# Mutating a nanobody against a bacterial flavin reductase

Target, bacterial flavin reductase: MKRTPITFSQLKAQPFEIFNTGWFILSAGDFAKGEYNGMTISWGSFGTLWGKPFAMVVVRPQRHTLPFLDNGDSFTLSAFGPEHKDALKFFGSKSGAQFDKFKETGLIAEAAQSVAAPAIAEAELVIECRKTYADWMKPECFIDTKAIADWYPAKDFHKIVFGEVTAVSAVEKYWK

Starting nanobody: EVQLVESGGGLVQAGGSLRLSCVASGIDIDGLYMAWYRQPPGNERDWVATIDIDFPQYADSVKGRFTVSRDNAKNTLYLQMNSLEPEDTATYYCWDGFDQIWGQGTLVTVSS

This is the structural model for those sequences.
């Protein structure tokens, strides 16, 4: 089944399930220049901010995708059917510093509709984002300080990155 | 009722290896943020390793010697411990970040 461009308002997805169970590949960089990277994520959010649809993602400092996310103006989120779960596990467990993850999994990076970061051809849903705000989670800003011990014992606090949704493409189950 | 049950602890000589298991029931662990902790005798619980999806992180004291992994078909988290030292003697606990629950622990004793 091939993705069709849709408006963000047509998108039908259960955000807790699609993140936590379905996962996304977060991709960043510049496809046209061949300078891009991706990683699987299960934490993030969708919503409305500054009158626009947004996606928010979090990335730990050790992930090789982070420099590509920092240096570029955009990112994409790609969701897949269950037949690609092994590829998602590879993107989640391996460093792009040591592996060409697209080559190793056979997933095909392609030009996105609206941003420099790549889309992924096999994805059932692609959400394209222009970065709007980013900052590191800071230990002094935690109100629930137990979360530091639970989620950051290595002191590897996430970078929070917001992006305005600029394009969406999806197979029918995400809009009908 | 989510439950975590650790096993595989025991007595081992320095330089030896052990593999700990944490079997989960009541929840699917695939992709779940999980961790291993240890409590040395008379001390507080110390972080050992985490796994986020399948991306691992390790405490400096165990890096290069311990490996965390999971087998989703068996719903089991593993800790492979190599080159064990007497300082690794502790009760080892599995932790589920989603439900924020602990297992009951498995004792590892490393003798000289």
């Amino acid at each position: 089944m091939k993705r069709t461009p849709i408006t963000f308002s047509q998108l039908k997805a259960q955000p807790f399930e699609i993140f936590n169970t379905g996962w996304f590949i977060l991709s960043a960089g510049d496809f046209a220049k061949g300078e891009y990277n991706g990683m699987t994520i299960s934490w993030g959010s969708f919503g409305t901010l500054w009158g626009k649809p947004f996606a928010m993602v979090v990335v730990r400092p050790q992930r090789h995708t982070l420099p590509f996310l920092d240096n570029g103006d955009s990112f994409t989120l790609s969701a897949f059917g269950p037949e690609h779960k092994d590829a998602l596990k590879f993107f989640g467990s391996k460093s792009g510093a040591q592996f060409d993850k697209f080559k190793e999994t056979g997933l095909i990076a392609e030009a996105a509709q609206s941003v420099a970061a790549p889309a992924i051809a096999e994805a059932e849903l692609v959400i394209e984002c222009r970065k709007t705000y980013a900052d590191w989670m800071k230990p002094e800003c935690f109100i629930d300080t137990k979360a530091i011990a639970d989620w950051y014992p290595a002191k590897d606090f996430h970078k929070i990155v917001f992006g305005e949704v600029t394009a969406v493409s999806a197979v029918e189950k995400y809009w009908k | 009722e989510v439950q975590l049950v650790e096993s595989g602890g025991g007595l081992v000589q320095a330089g030896g290896s052990l593999r700990l298991s944490c079997v989960a029931s009541g929840i699917d662990i695939d992709g779940l943020y999980m961790a291993w902790y240890r409590q040395p005798p008379g001390n507080e619980r110390d972080w050992v390793a985490t796994i986020d999806i399948d991306f691992p992180q390790y405490a400096d004291s165990v890096k290069g010697r311990f490996t965390v992994s999971r087998d989703n078909a068996k719903n089991t988290l593993y800790l492979q411990m190599n080159s064990l030292e007497p300082e690794d003697t502790a009760t080892y606990y599995c932790w589920d970040g989603f439900d924020q629950i602990w297992g009951q622990g498995t004792l590892v004793t490393v003798s000289s």

The site combines target loop residues R60, Q62, R63, K94, S95, Q98, P153, A154 and D156 with helical residues G92, S93, A149, D150 and W151. The nanobody approaches it with its three binding loops, CDR1 to CDR3, and part of its framework. Numbering is sequential along each chain, rather than by an antibody scheme.

All structures and binding effects here are computed, not measured. Each variant is made from and compared with the reference, the best design so far. Mutations are always in the nanobody.

## Y33F, T50W and D54T

Y33 in CDR1 lies against target W43 and W151 and hydrogen-bonds to the W151 backbone. In CDR2, T50 grazes target P153 and D54 rests on target S93. What happens with Y33F, T50W and D54T?

Prediction: The variant is predicted to bind worse. F33 keeps the packing but lacks the hydroxyl and its hydrogen bond. W50 meets target R60 and P153, T54 meets target R63, and nanobody I53 gains a backbone hydrogen bond with target S93. The lost bond may matter, but no mutation is isolated.

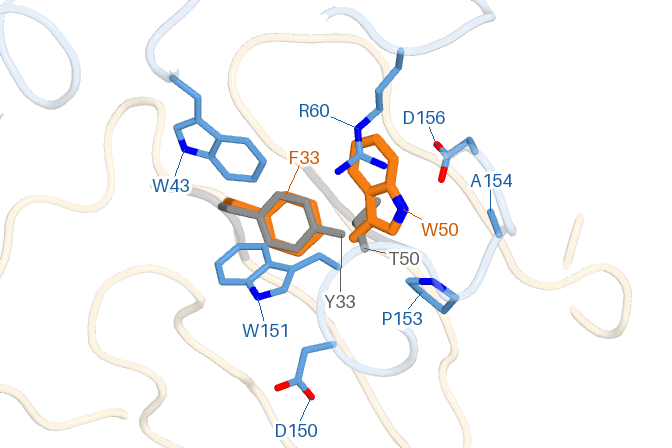
Y33F and T50W near target W43, R60, W151 and P153, with old side chains gray, new ones orange and target residues blue. Here and below, any dashes link polar atoms that lie close in one sampled model; the text goes by what most predictions agree on, which may be fewer bonds.

## D52K, D54G and F55L

In CDR2, D52 forms a salt bridge with target R60, D54 touches target S93, and F55 leans on target R63. How do D52K, D54G and F55L fare together?

Prediction: Predicted binding is far worse, and the nanobody cannot be placed reliably. Putting a positive lysine where an aspartate paired with arginine is a plausible cause, though the other mutations may contribute.

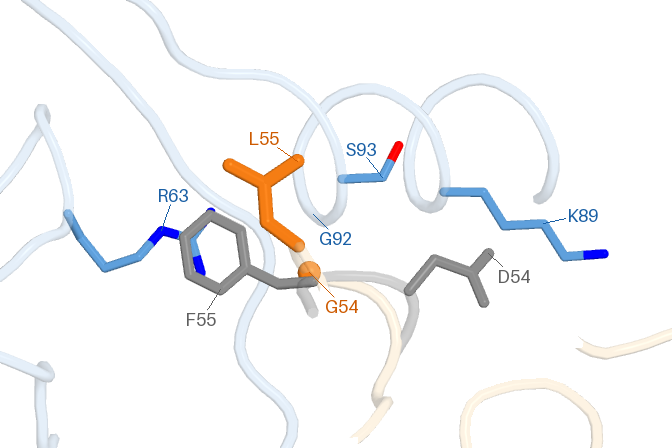
F55L and D54G near target R63, K89 and S93.

## G97A

G97 in CDR3 only brushes target W151. What does the added methyl group of G97A do?

Prediction: This variant is predicted to bind better and becomes the reference. A97 sits against target D150 and W151, while nanobody W95 loses contact with both. Nanobody Q100 gains hydrogen bonds to target K146 and D150. The methyl probably fills a small gap against the helix, and alanine also makes the loop less flexible.

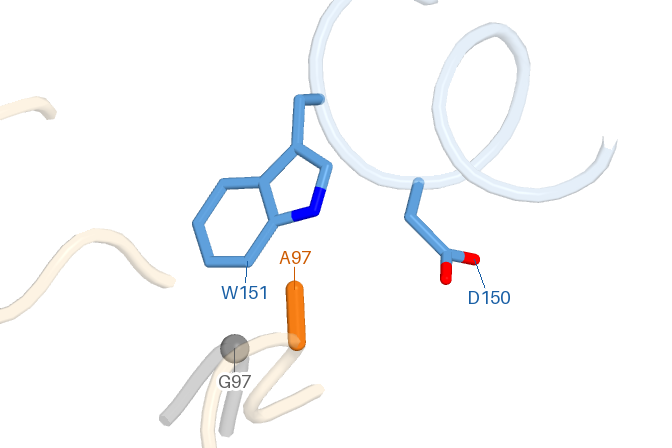
G97A beside target D150 and W151.

## Y33H

Y33 in CDR1 contacts target W43 and W151, with a hydrogen bond to the W151 backbone. What follows from Y33H, a smaller, polar ring?

Prediction: It is expected to bind far worse. H33 retains only the packing on target W151, and nanobody Q57 loses its hydrogen bond to target Q62. Histidine probably lacks the reach to supply both tyrosine's ring contacts and its hydrogen bond.

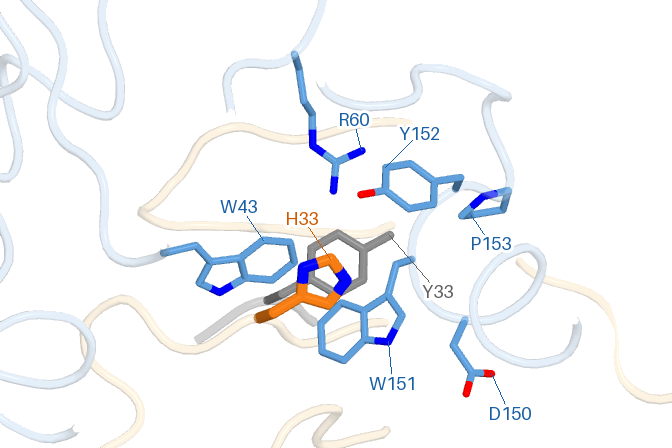
Y33H among target W43, R60, W151 and P153.

## F55V

F55 in CDR2 rests against target R63. What is the effect of F55V, which trades the ring for a short, branched side chain?

Prediction: The variant is predicted to bind better, so V55 joins A97 in the reference. V55 contacts target Q62, and the nanobody shifts. In CDR1, D30 switches its salt bridge from target K89 to K94. Y33 gives up target W43 and the W151 backbone bond for target R60, P153 and D156. The compact valine seems to permit a better seating of the whole interface.

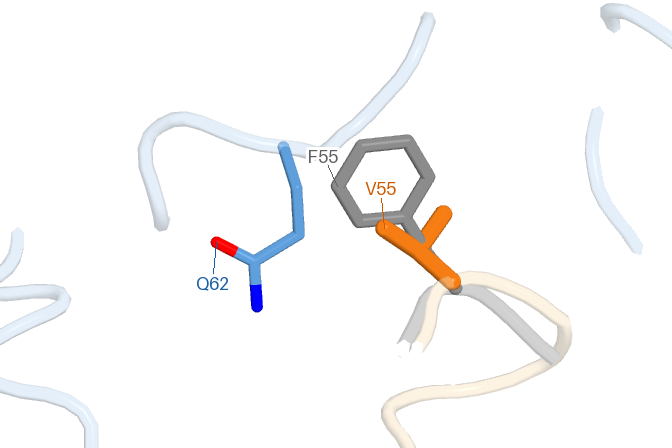
F55V beside target Q62, with the earlier nanobody overlaid on the new pose.

## D30N, D52G and D54N

D30 in CDR1 pairs with target K94. In CDR2, D52 now hydrogen-bonds to target Q62 and forms a salt bridge with R63, despite the like charge of target D156 nearby. D54 skims target S95 and Q98. What do D30N, D52G and D54N bring?

Prediction: The variant is modelled as binding far worse, with no dependable placement. Every mutation removes a negative charge facing a region rich in arginine and lysine, which probably explains the result, though their shares are unknown.

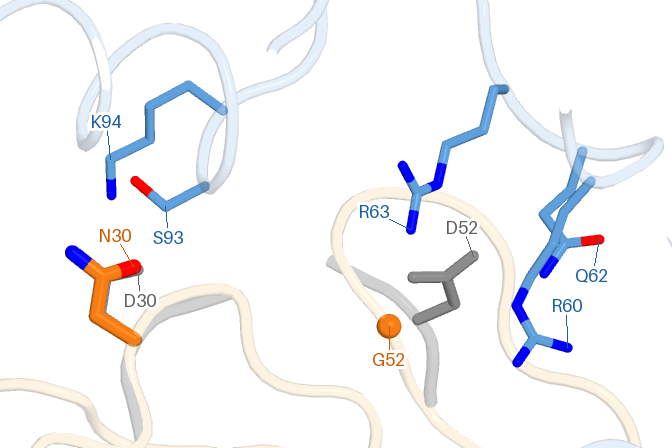
D52G and D30N overlaid on the reference pose, near target Q62, R63 and K94.

## G31N, Y33L and W95A

In CDR1, G31 grazes target S93, while Y33 contacts target R60, P153 and D156 and hydrogen-bonds to D156. W95 in CDR3 covers target D150 and P153. How does the nanobody respond to G31N, Y33L and W95A?

Prediction: It is predicted to bind far worse, and its position is uncertain. Losing both aromatic rings likely strips away much of the packing around target P153. Replacing the glycine could also strain CDR1.

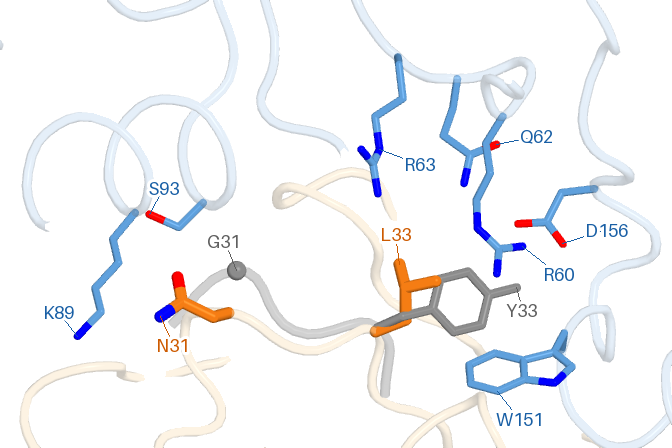
Y33L and G31N overlaid on the reference pose, near target R60, S93 and D156.

## V55R

V55 in CDR2 touches target Q62. What does the long, positive side chain of V55R do here?

Prediction: Computed binding is far worse. R55 lies against target R63, bringing like charges together. The nanobody shifts: D30 returns to target K89, and Y33 leaves target R60 and P153 to hydrogen-bond with the backbone of target D150 and W151. Size and repulsion probably both disfavor the seating that valine allows.

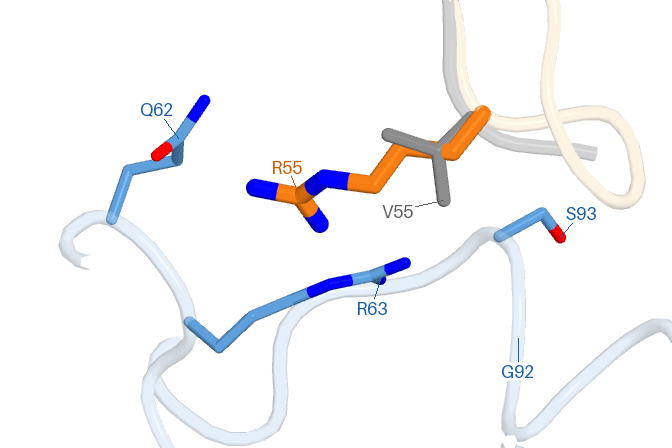
V55R near target Q62 and R63, with the earlier nanobody overlaid on the new pose.

## Y33L, A97G and F98R

Y33 in CDR1 engages target R60, P153 and D156. In CDR3, A97 sits on target W151, which F98 only brushes. What comes of Y33L, A97G and F98R?

Prediction: The combination is predicted to bind far worse and yields no trustworthy pose. It removes both the tyrosine and a methyl group that helped earlier, so the arginine's own effect cannot be judged.

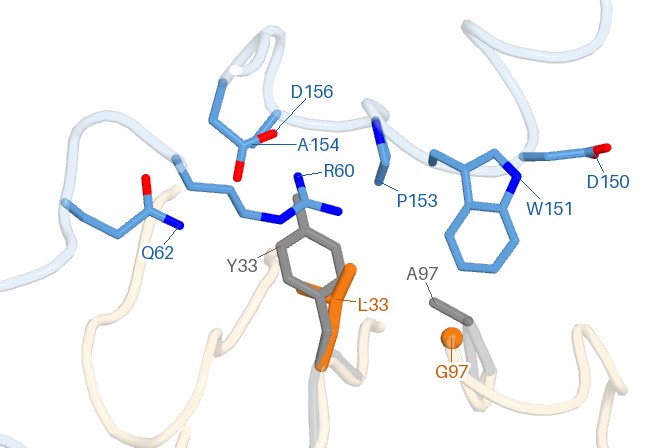
Y33L and A97G overlaid on the reference pose, near target R60, W151, P153 and D156.

## I53V, Q57L and F98Q

In CDR2, I53 contacts target R63, S93 and K94, and Q57 contacts target A154. F98 in CDR3 lies at the edge of target W151. What is the result of I53V, Q57L and F98Q?

Prediction: This variant is expected to bind better, and all three mutations enter the reference. V53 touches only target K94, L57 spans target A154 and D156, and Q98 remains marginal. Leucine may cover its patch more fully and valine may ease crowding, but none can be credited alone.

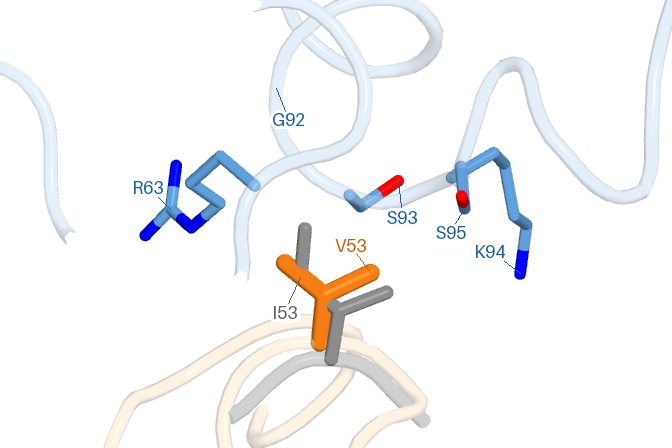
I53V near target R63, S93 and K94.

## D54R

D54 in CDR2 makes only glancing contact with target S95 and Q98. How does the charge reversal D54R fare?

Prediction: It is predicted to bind far worse, with no reliable pose. The slight direct contacts do not explain this. A bulky positive group may be repelled by nearby target R63, or may disturb the shape of CDR2.

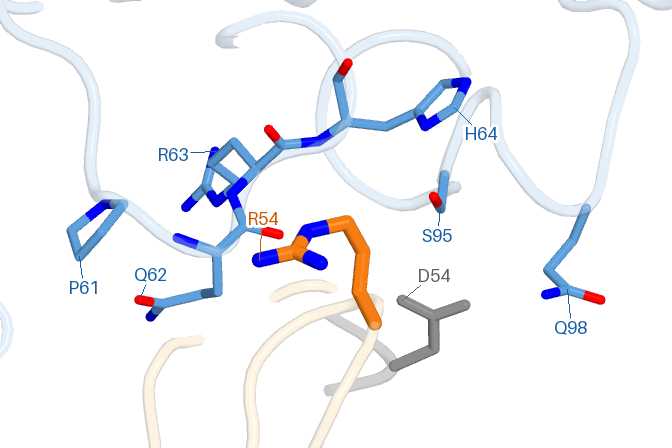
D54R overlaid on the reference pose, near target R63, S95 and Q98.

## Q100K

Q100 in CDR3 rests on target D150 and hydrogen-bonds to its backbone. What does Q100K change?

Prediction: Predicted binding is about the same, and the reference keeps Q100. K100 forms a salt bridge with target D150 but also approaches the positive target K146. Elsewhere, nanobody Y33 gains hydrogen bonds to target R60 and the W151 backbone, while nanobody D30 trades its salt bridge for a hydrogen bond to target S93. Gains and losses seem to cancel.

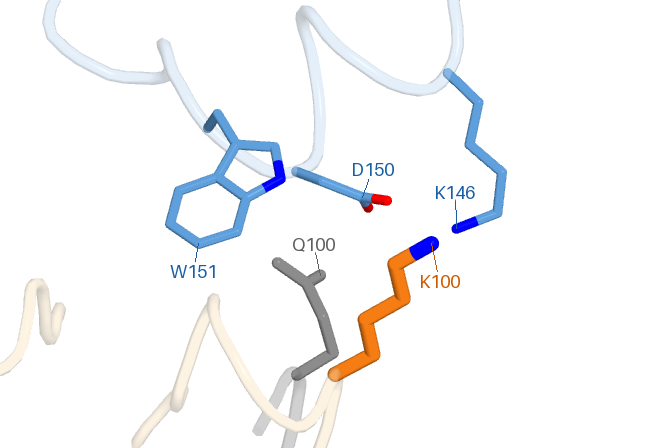
Q100K near target K146, D150 and W151.

## L57R

L57 in CDR2 lies across target A154 and D156. What happens with L57R?

Prediction: The variant is predicted to bind far worse. R57 keeps target A154 and hydrogen-bonds to target Q62, but it loses contact with target D156 and forms no salt bridge there. Its charge, close to the target's arginine-bearing loop, may cost more than the new bond returns.

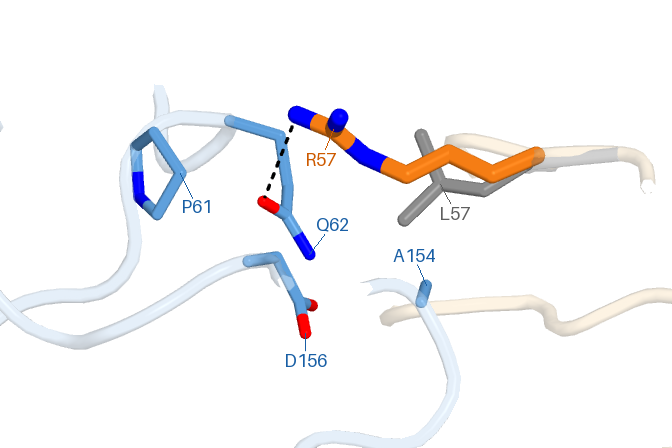
L57R near target Q62, A154 and D156.

## V55F, L57Q and Q98E

In CDR2, V55 touches target Q62 and L57 touches target A154 and D156. Q98 in CDR3 grazes target W151. How do V55F, L57Q and Q98E act together?

Prediction: Modelled binding is far worse, despite several new contacts. F55 spreads over target Q62, R63 and S95, Q57 hydrogen-bonds to target D156, and E98 meets target W151. However, nanobody D30 loses its salt bridge, and nanobody Y33 moves from target D156 back to W151. The restored ring at 55 is a likely contributor, given the earlier result for F55V alone.

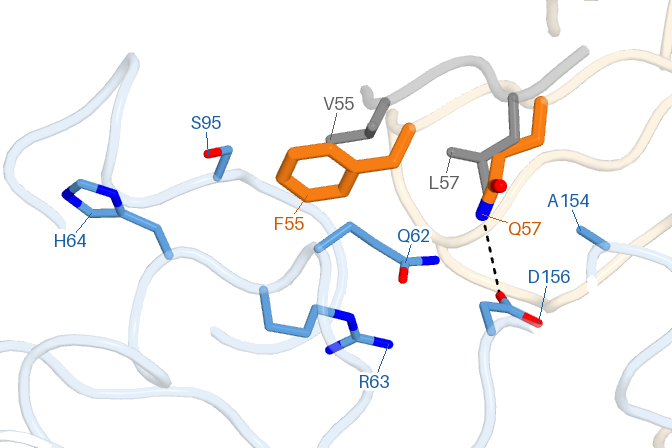
L57Q and V55F near target Q62, R63, A154 and D156.

## T50R, V53P and W95E

In CDR2, T50 skims target P153 and A154, and V53 contacts target K94. W95 in CDR3 lies on target D150 and P153. What do T50R, V53P and W95E produce?

Prediction: The nanobody is expected to bind far worse and has no credible placement. Any of the mutations could be responsible: arginine adds bulk and charge near target R60, proline constrains CDR2, and glutamate replaces a broad ring with a negative charge beside target D150.

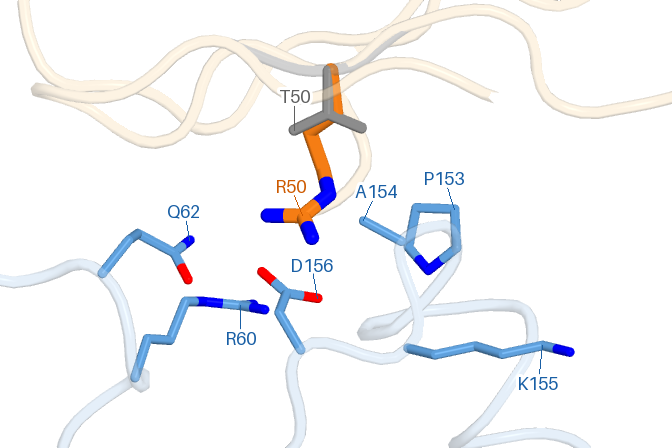
T50R overlaid on the reference pose, near target R60, P153 and A154.

## D30P

D30 in CDR1 touches target S93 and forms a salt bridge with target K94. What is the effect of D30P?

Prediction: The variant is predicted to bind about as well as the reference, which keeps D30. P30 only brushes target S93, while nanobody D54 gains packing and a backbone hydrogen bond with target S95. The salt bridge appears dispensable, perhaps because the new contacts compensate.

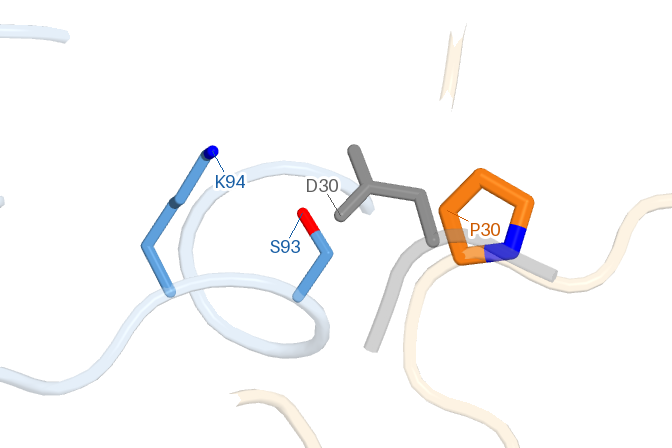
D30P beside target S93 and K94.

## D30N, Y33I and D52G

In CDR1, D30 pairs with target K94, and Y33 contacts target R60, P153 and D156. D52 in CDR2 bonds with target Q62 and R63. What follows from D30N, Y33I and D52G?

Prediction: Predicted binding is far worse, and no pose is convincing. Since D30P is tolerated, losing Y33 or D52 seems a likelier cause than losing the charge at 30.

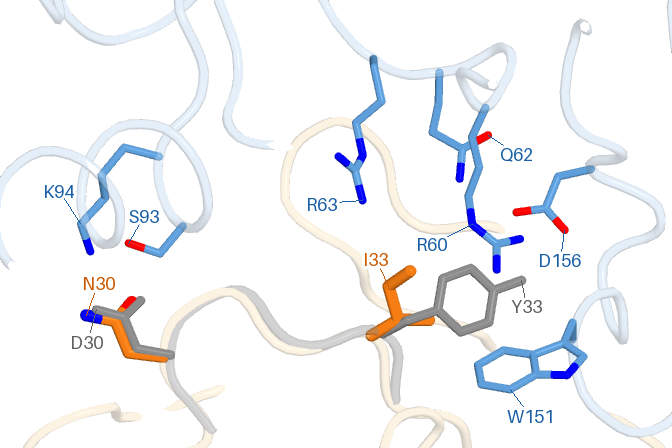
Y33I and D30N overlaid on the reference pose, near target R60, K94 and D156.

## V55Q

V55 in CDR2 sits against target Q62. How does V55Q, longer and polar but uncharged, compare?

Prediction: It is predicted to bind far worse. Q55 still contacts target Q62, so the contacts offer little explanation. Taken with phenylalanine and arginine, the result suggests that this position prefers a compact, nonpolar side chain.

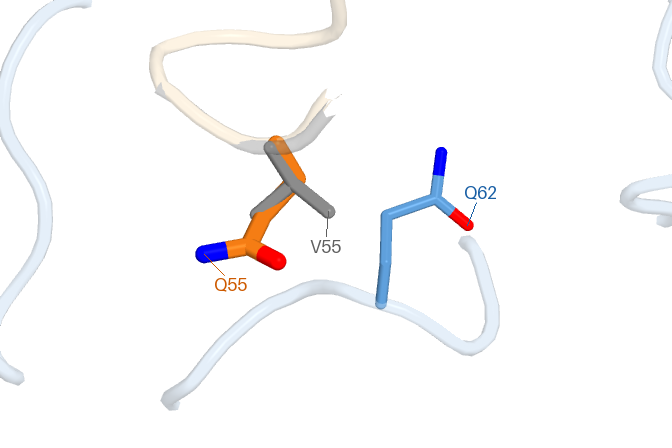
V55Q beside target Q62.

## What this target wants from a binder

The best design carries I53V, F55V, Q57L, G97A and F98Q. It is predicted to bind far better than the starting nanobody, and its interface is modelled with confidence.

Final nanobody: EVQLVESGGGLVQAGGSLRLSCVASGIDIDGLYMAWYRQPPGNERDWVATIDVDVPLYADSVKGRFTVSRDNAKNTLYLQMNSLEPEDTATYYCWDAQDQIWGQGTLVTVSS

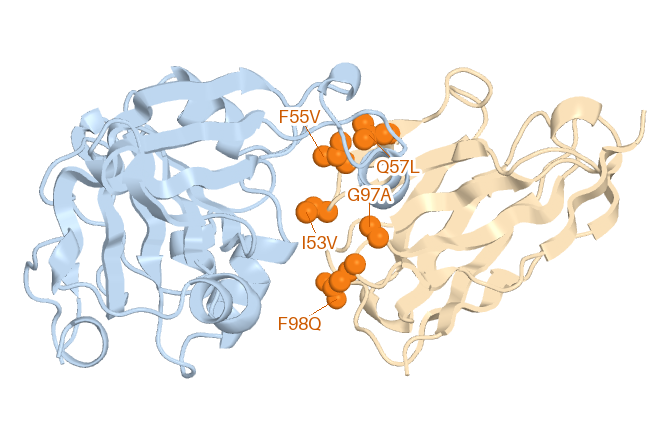
The final complex, with the target pale blue, the nanobody pale orange and the side chains that differ from the start as orange spheres.

The predictions favor aromatic nanobody residues around target P153: Y33, which also reaches target R60 and hydrogen-bonds to D156, framework W47, and W95. Every variant that replaces Y33 is predicted to bind worse, although only histidine is tested alone. W95 changes only in combinations, and W47 is never varied.

They also favor small nonpolar side chains at 55, against target Q62, and at 97, against target W151. Valine and alanine at these positions have the clearest support. V53, L57 and Q98 are supported as a group. Near target Q62 and R63, the predictions favor keeping the nanobody's acidic D52 and D54, though the evidence for D52 comes from combined mutations. Positions 30 and 100 look more tolerant.

The predictions argue against arginine at 54, 55 or 57, against phenylalanine or glutamine at 55, and against assuming that an extra salt bridge or hydrogen bond improves the interface as a whole.